Side-chain variants of a minibinder against a bacterial DUF3859 domain-containing protein

The target was a bacterial DUF3859 domain-containing protein, or possibly one domain of it: MFTRHSLNLLAGIALLCGGVTTNAQASDMSSELARIRQATQRFRDINVALSEGYVIPPPGHCVDAHAEGEPRQLGAMGIHLVRPDLLGITAVSPRVNGVGTNTDFTRPTVLVYEPQAQGRHELVAVENMVFAQAWHAAGHVTRPEFHGNQYYQVIDNPLTAVDEAHGFEPHYELHIWLYRENPAGMFMPFNVRVKCLGEH

The starting design was a minibinder of 76 residues: RFRRDMTPLELNQFVYGATDEDFEEMARAAREGATPEEREELDRLLELVKGEREFWAMIAFLVLLYKILMRQKAAQ

Here is the predicted structure of the unmutated complex.
Amino acid sequence: MFTRHSLNLLAGIALLCGGVTTNAQASDMSSELARIRQATQRFRDINVALSEGYVIPPPGHCVDAHAEGEPRQLGAMGIHLVRPDLLGITAVSPRVNGVGTNTDFTRPTVLVYEPQAQGRHELVAVENMVFAQAWHAAGHVTRPEFHGNQYYQVIDNPLTAVDEAHGFEPHYELHIWLYRENPAGMFMPFNVRVKCLGEH
Amino acid sequence: RFRRDMTPLELNQFVYGATDEDFEEMARAAREGATPEEREELDRLLELVKGEREFWAMIAFLVLLYKILMRQKAAQ
């Protein structure tokens, strides 16, 4: 149910992927990515994630660019598990909202899985999201970033009838493709190497 | 039907199609291993999920259910 527009996200990736990275900045990010992997590798077992407070919100769809009205060539994200306590959920109607401002990827608010044969699930990415209102109410002027990689804004496009934010209030989010290489970039929202079952 | 040996994934998928009777059975099973505070929360959430299936009450119930049942399994 949670969907993102890829076109909005491409503008953000151009800054991050094409930017000049110093040796010190690249080394710092690599060390942080290693810490994130160490902190999240137990979630390769989806049942561990579910036992620790992650849940698949209904209807549990695998997010696919084509099914979301985006070009099929962008690929997919997967099935999202959310952690309600880290999101600080305060409201569910008329839209989901929360007060959490967690940007610590060692405790990601979202985990992303590719569905596999025989009901298996493969962890492909970690993600953080924060509600925009809560983020700025906490005193932040700009969007959250991860080593210069700005989170993408997810908000309904007033020119469409599609609820691009899928019932959530406006928020910021960033994927890190730690568990499945993304040829489009480690922080891009869709990955051509992720398949929702039935794409063939 | 609900089974105590369901994995967390099976429980997650089961709960979204569960009947009021299923929620009562799940709560009853979880109460065996619940702390007093958890029992109070189970009772509160059970009343919120029965009938209306309020989305975040279902999520909170599922999270609490996982916590209790997985703790019970780990103790065996």
């Amino acid at each position: 149910m949670f969907t993102r527009h890829s076109l909005n996200l491409l503008a953000g990736i151009a800054l991050l992927c094409g930017g000049v990275t110093t040796n010190a900045q690249a080394s710092d990010m690599s060390s942080e990515l290693a810490r994130i992997r160490q902190a999240t590798q137990r979630f390769r077992d989806i049942n561990v994630a579910l036992s620790e407070g992650y849940v698949i919100p209904p209807p549990g769809h695998c997010v696919d660019a084509h099914a979301e009205g985006e070009p099929r060539q962008l690929g997919a994200m997967g099935i999202h598990l959310v952690r309600p306590d880290l999101l600080g959920i305060t409201a569910v109607s008329p839209r989901v909202n929360g007060v959490g401002t967690n940007t610590d990827f060692t405790r990601p608010t979202v985990l992303v899985y590719e569905p596999q044969a025989q009901g298996r699930h493969e962890l492909v990415a970690v993600e953080n999201m924060v509600f925009a209102q809560a983020w700025h109410a906490a005193g932040h002027v700009t969007r959250p970033e991860f080593h210069g990689n700005q989170y993408y804004q997810v908000i309904d496009n007033p020119l469409t009838a599609v609820d691009e934010a899928h019932g959530f209030e406006p928020h910021y989010e960033l994927h890190i493709w730690l568990y499945r290489e993304n040829p489009a970039g480690m922080f891009m929202p869709f990955n051509v190497r992720v398949k929702c079952l039935g794409e063939h | 039907r609900f089974r105590r040996d369901m994995t967390p994934l099976e429980l997650n998928q089961f709960v979204y199609g569960a009947t009021d009777e299923d929620f009562e059975e799940m709560a009853r099973a979880a109460r065996e291993g619940a702390t007093p505070e958890e029992r109070e929360e189970l009772d509160r959430l059970l009343e919120l999920v029965k009938g209306e299936r309020e989305f975040w009450a279902m999520i909170a119930f599922l999270v609490l259910l996982y916590k209790i049942l997985m703790r019970q399994k780990a103790a065996q």

The site consisted largely of loops beside a short helix. The binder's first helix lay against target Ile46, Asn47 and Leu50 and hydrogen-bonded to the backbone of target Ile56. Its fourth helix covered a mostly nonpolar target surface that included Val55, Pro57, Pro58, Pro84 and Ile89. Every structure and outcome described here was a model prediction, not an experimental result.

The first variant carried asparagine in place of Tyr16, a first-helix residue that hydrogen-bonded to the target's Ile56 backbone and touched its Pro58. As a result, much predicted affinity was gained, and this became the current lead. Asparagine kept both contacts, and binder Met58 also reached target Pro58. The shorter side chain probably made the same bond with less crowding.

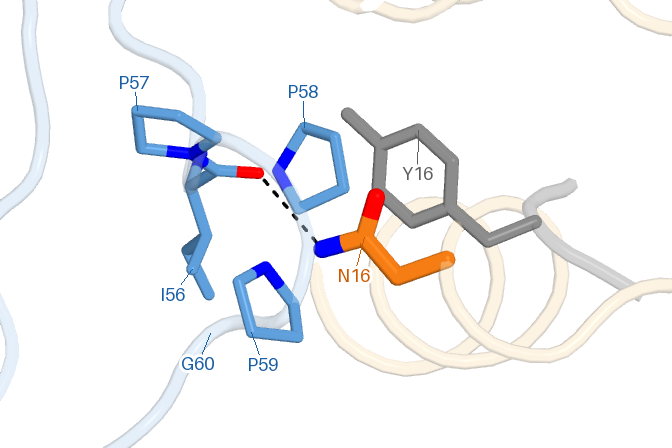
Asparagine (orange) in place of Tyr16 (gray), beside target Ile56 to Gly60 (blue). The close-ups each come from a single predicted structure, whose polar contacts are dashed; the discussion ignores those that don't recur across predictions.

Alanine was next put in place of Leu62, which rested on target Val55 from the fourth helix. With this edit applied, predicted binding went down. Alanine made no stable contact, and although binder Ile59 now met target Val55, it apparently did not compensate.

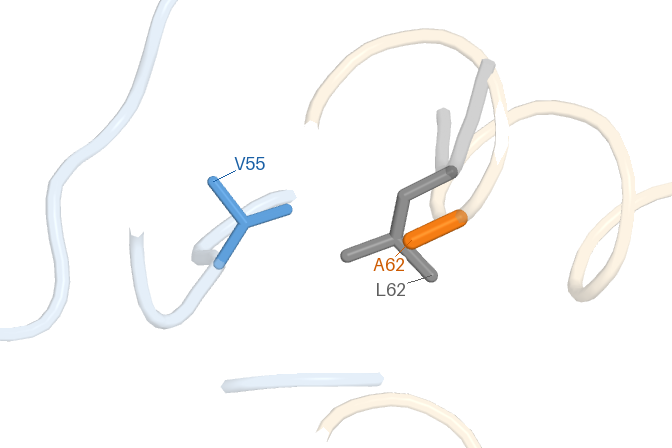
Alanine in place of Leu62, beside target Val55.

One variant combined alanine in place of Leu9, leucine in place of Asn12 and isoleucine in place of Asn16. Leu9 had touched target Ile46, Leu50 and His121, while both asparagines bonded to the target's Ile56 backbone. Computed affinity decreased sharply. The binder could not be placed reliably, which suggested that the first helix was an anchor, although no single edit could be blamed.

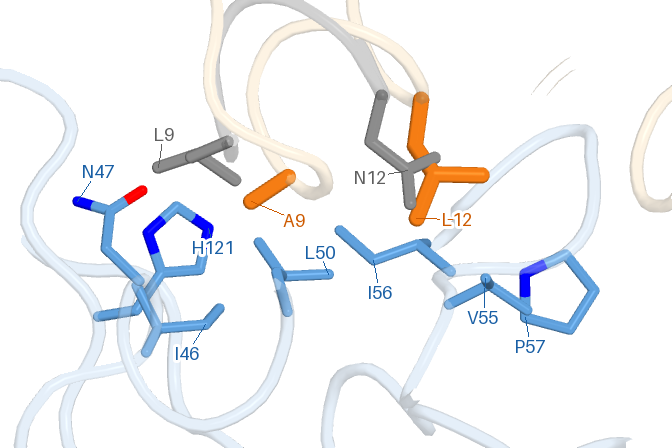
Alanine in place of Leu9 and leucine in place of Asn12, laid onto the earlier pose near target Ile46, Leu50, Ile56 and His121.

Phenylalanine in place of Asn16 altered just one of the residues bonded to target Ile56. Much predicted affinity was lost as a result. The ring spread along the target loop from Ile56 to Gly60 but made no hydrogen bond, so broader packing seemed a poor substitute for a polar partner to the backbone.

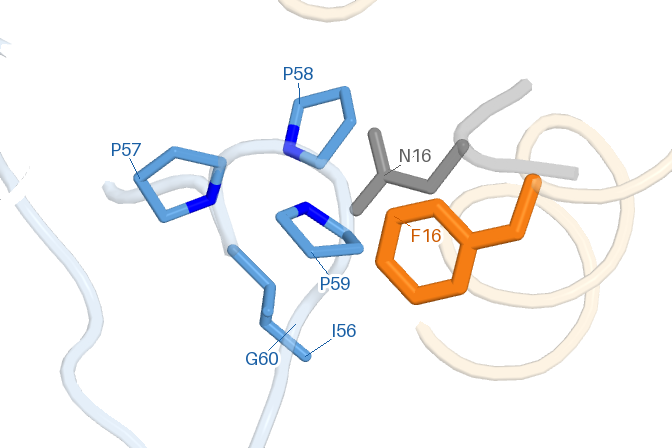
Phenylalanine in place of Asn16, along target Ile56 to Gly60.

Glutamine in place of Asn16 lengthened the side chain facing target Ile56 and Pro58 by one carbon. When this was applied, modelled binding fell steeply. The hydrogen bond survived, but the residue no longer lay against target Pro58, implying that length mattered as well as polarity.

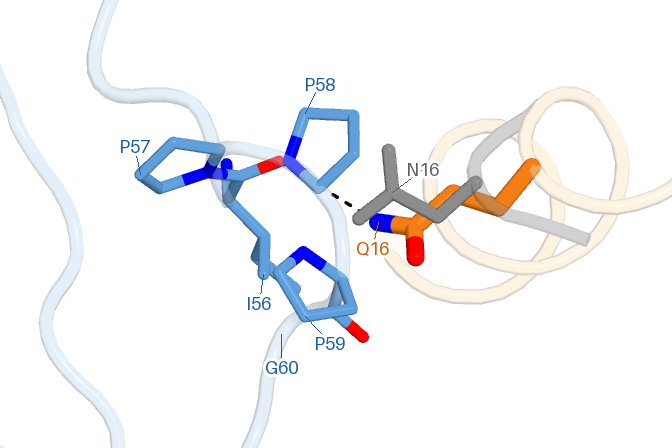
Glutamine in place of Asn16, near target Ile56 and Pro58.

Tyrosine was put in place of Trp56, a fourth-helix residue that touched target Ala91 in the current lead. The variant's predicted affinity increased, and the edit was carried forward. Tyrosine settled among target Ile89, Arg95, Val96 and Phe168 and bonded to the target's Glu169 backbone. Binder Glu54 gained a salt bridge with target Arg95, and binder Glu41 reached target Ala91. The smaller ring probably fitted better between these loops.

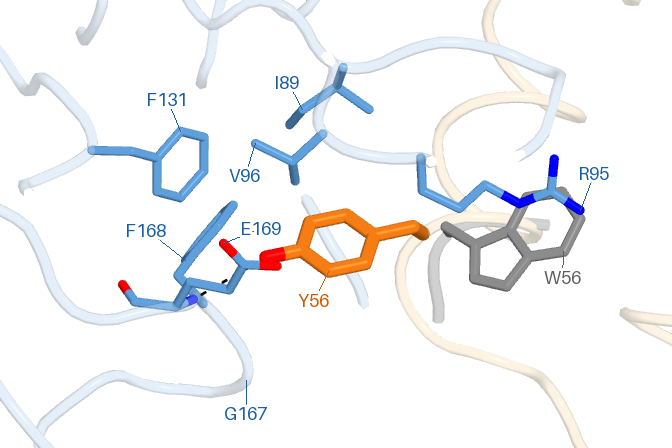
Tyrosine in place of Trp56, among target Ile89, Arg95, Val96, Phe168 and Glu169.

Another variant had phenylalanine in place of Asn12, which touched target Ile56 and bonded to its backbone. The result was a large loss of computed affinity. The ring met target Leu50, Val55 and Ile56 without that bond. Binder Leu9 lost its backbone bond to target Asn47, and binder Asn16 switched its bond to target Pro59, suggesting that the first helix had slipped.

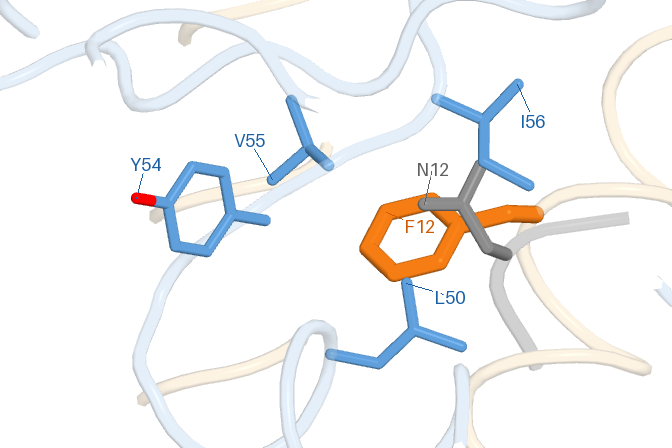
Phenylalanine in place of Asn12, near target Leu50, Val55 and Ile56.

Isoleucine in place of Tyr56 removed the ring lying among target Ile89, Arg95, Val96 and Phe168. With this edit, predicted binding went down sharply. Isoleucine reached only target Ile89, and the salt bridge to target Arg95 disappeared. A short, branched side chain apparently filled this space poorly.

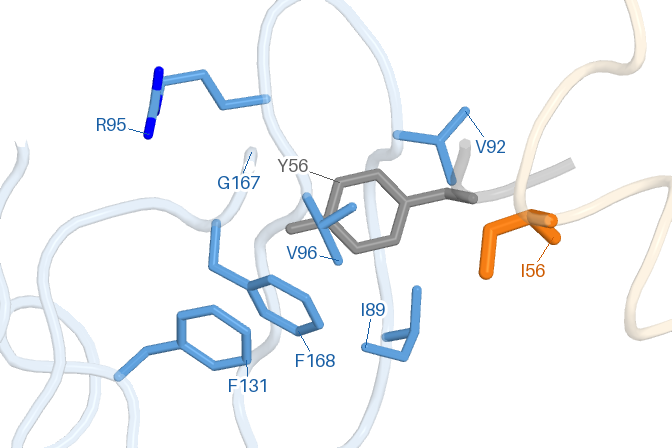
Isoleucine in place of Tyr56, near target Ile89, Arg95, Val96 and Phe168.

Arginine in place of Glu41, phenylalanine in place of Tyr56 and alanine in place of Met58 were tested together. The old residues had touched the target at Ala91, the loops around Ile89, and Pro58, respectively. Modelled affinity decreased greatly. Neither arginine nor alanine held a lasting contact, and phenylalanine touched only target Ile89, but this variant alone could not apportion the loss.

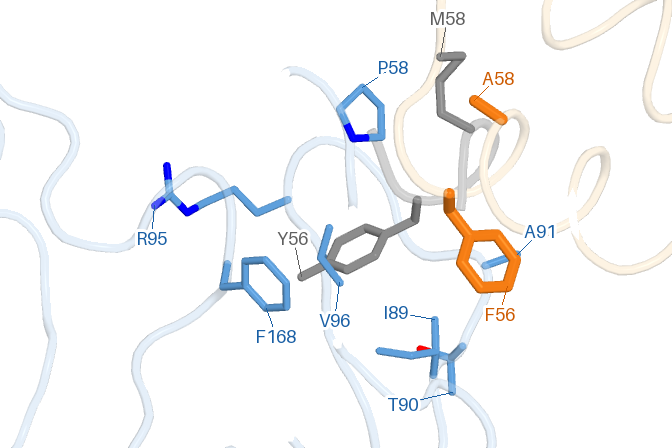
Phenylalanine in place of Tyr56 and alanine in place of Met58, near target Pro58, Ile89 and Ala91.

The next combination was phenylalanine in place of Leu45, tyrosine in place of Phe55 and histidine in place of Leu62. Leu45 had grazed target Ala91, Phe55 had covered target Pro57, Pro58, Gly167 and Phe168, and Leu62 had met target Val55. As a result of these edits, predicted affinity was lost. All three positions kept their partners, and tyrosine added a bond to the target's His166 backbone, so these contacts did not explain the decline.

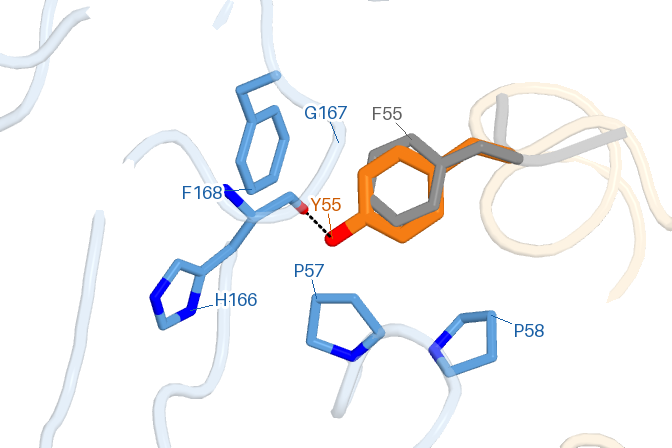
Tyrosine in place of Phe55, near target Pro57, Pro58, His166 and Phe168.

Phenylalanine in place of Tyr56, on its own, removed the hydroxyl from the residue bonded to target Glu169. Computed binding stayed about flat, and the current lead kept tyrosine. Phenylalanine touched target Ile89 and Ala91, while the hydrogen bond and the nearby salt bridge were gone. A single aromatic ring thus seemed more important than either polar contact, and the earlier loss with this edit probably involved the accompanying changes at binder positions 41 or 58.

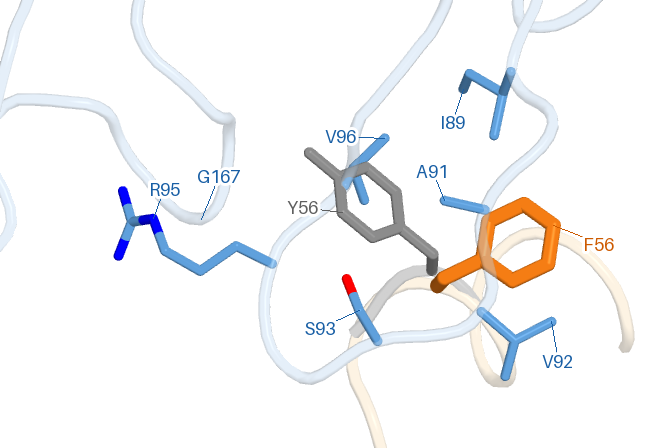
Phenylalanine in place of Tyr56, near target Ile89, Ala91 and Arg95.

Valine was tried in place of Asn12, a hydrogen-bond partner of target Ile56. This variant's predicted affinity decreased sharply. Valine still touched that residue but could not bond to it, and the neighbouring bonds changed as they had with phenylalanine here. The similar response to small and large side chains pointed to the missing amide as the cause.

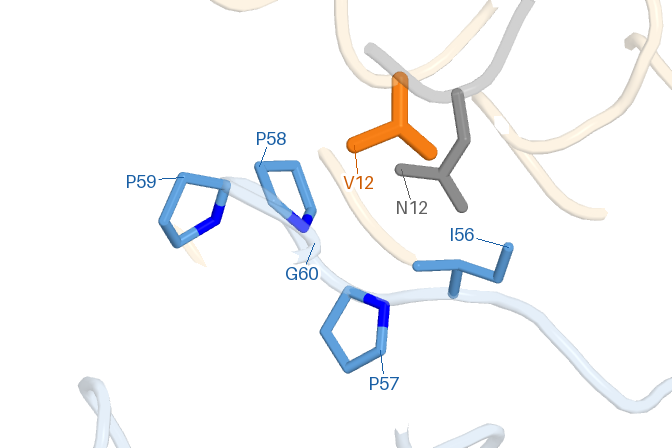
Valine in place of Asn12, with the old binder laid onto the new pose beside target Ile56 to Gly60.

Tryptophan in place of Phe2 changed a binder loop residue that had no persistent contact with the target. Modelled affinity was lost as a result. Tryptophan had no such contact either. Binder Asn16 moved its bond from target Ile56 to Pro59, but the contacts offered no direct link to the edit.

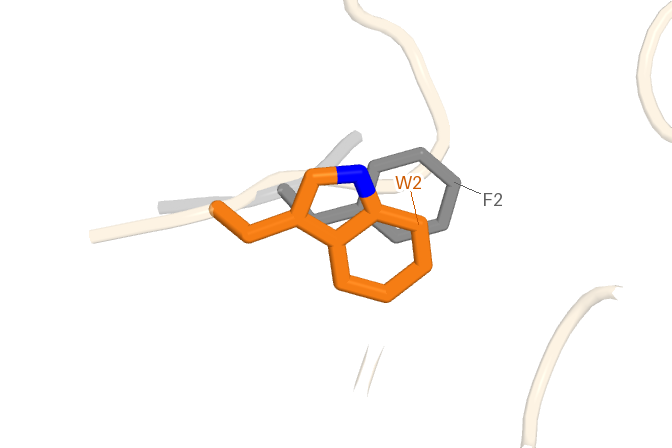
Tryptophan in place of Phe2, with no target residue near enough to draw.

Valine in place of Asn12 was then combined with phenylalanine in place of Leu45 and leucine in place of Phe55. The old residues had met the target at Ile56, Ala91 and the surface between Pro57 and Phe168, respectively. With these applied, predicted binding dropped steeply. The bonds to target Ile56 were again lost, and leucine kept target Gly167 and Phe168 but missed both prolines. Since valine alone had been very costly, the share of the other edits was unclear.

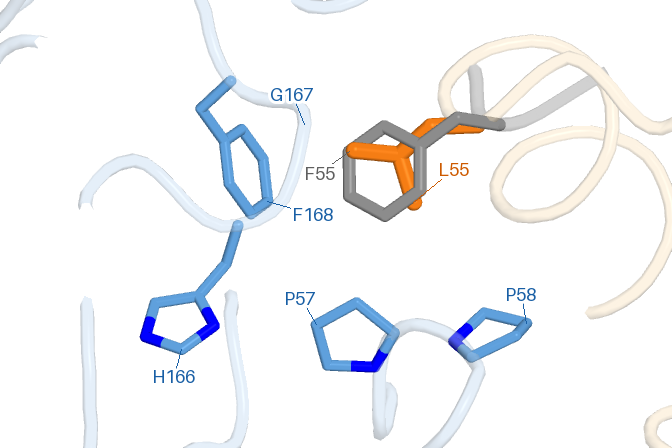
Leucine in place of Phe55, near target Pro57, Pro58, Gly167 and Phe168.

Leucine was put in place of Glu41, which touched target Ala91 from the third helix. The variant's computed affinity decreased. Leucine preserved that contact, yet binder Asn16 and Phe55 both left target Pro58. The whole binder may have shifted, for reasons the local contact did not reveal.

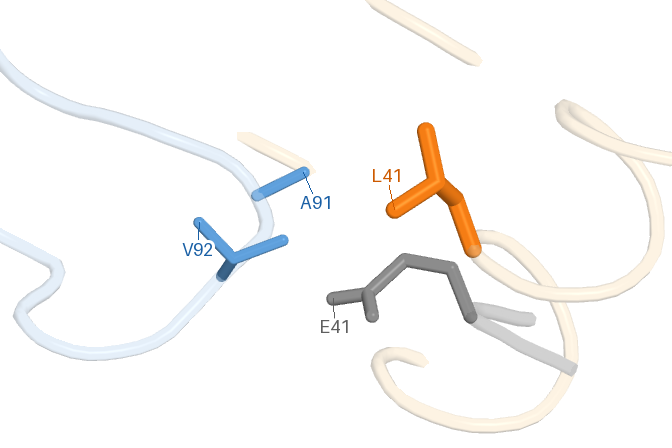
Leucine in place of Glu41, beside target Ala91 and Val92.

Along the fourth helix, leucine in place of Ala60, alanine in place of Leu62 and isoleucine in place of Tyr66 changed residues touching target Ala91, Val55 and Ser51, respectively. As a result, predicted affinity was gained, and all three edits entered the current lead. Leucine spanned target Pro84, Ile89, Thr90 and Ala91, alanine touched target Val55, and isoleucine met target Leu50. Fuller nonpolar packing was a plausible reason, but no edit could be credited individually, and the alanine had been unfavorable when tried alone.

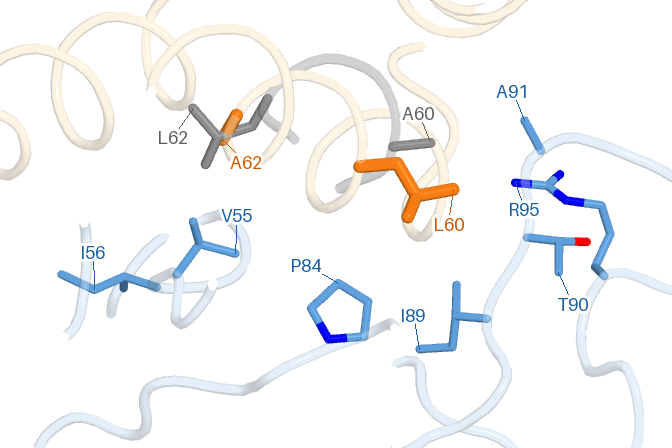
Leucine in place of Ala60 and alanine in place of Leu62, near target Val55, Pro84, Ile89, Thr90 and Ala91.

Tyrosine was tested by itself in place of Phe55, the ring against target Pro57, Pro58, Gly167 and Phe168. With this edit, modelled binding stayed roughly level, and phenylalanine was retained. Tyrosine kept the same packing and bonded to the target's His166 backbone, a bond that perhaps only repaid the cost of taking the hydroxyl out of water.

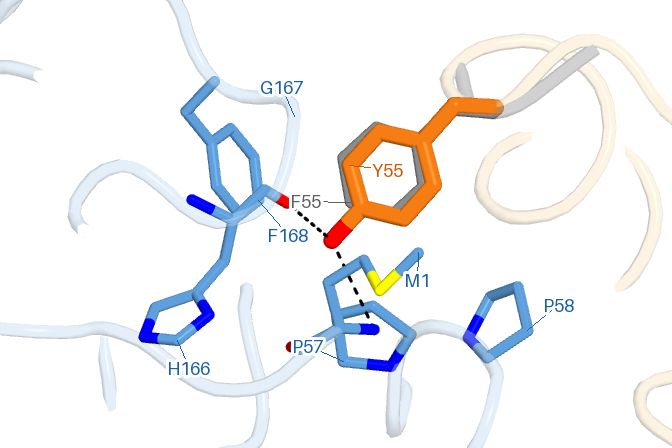
Tyrosine in place of Phe55, beside target Pro57, Pro58, His166, Gly167 and Phe168.

The best design overall carried asparagine in place of Tyr16, tyrosine in place of Trp56, leucine in place of Ala60, alanine in place of Leu62 and isoleucine in place of Tyr66. It was predicted to bind far better than the start, and its sequence was: RFRRDMTPLELNQFVNGATDEDFEEMARAAREGATPEEREELDRLLELVKGEREFYAMILFAVLLIKILMRQKAAQ

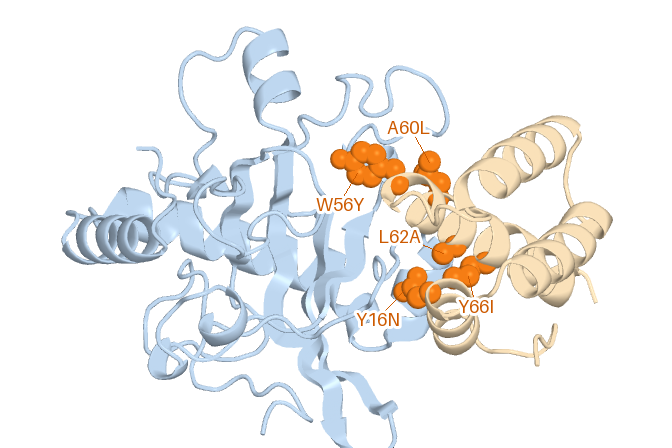
The final complex, with the target pale blue, the binder pale orange and the side chains that differ from the start as orange spheres.

Against this target, the predictions favored a first helix with asparagines at binder positions 12 and 16, both bonded to the target's Ile56 backbone. On the fourth helix they favored phenylalanine or tyrosine at positions 55 and 56, the former position facing the target's Pro57 and Pro58 and the latter its Ile89. They also favored binder Leu60, Ala62 and Ile66 as a set. Binder Pro8, Leu9, Met58, Ile59 and Val63 supplied further nonpolar contact, although none was tested alone.

The predictions argued against nonpolar side chains at binder position 12, longer or aromatic ones at 16, and isoleucine or tryptophan at 56. Extra hydrogen bonds from the rings at 55 and 56 made little computed difference, whereas the short amides facing the target's loop backbone tolerated none of the replacements tried.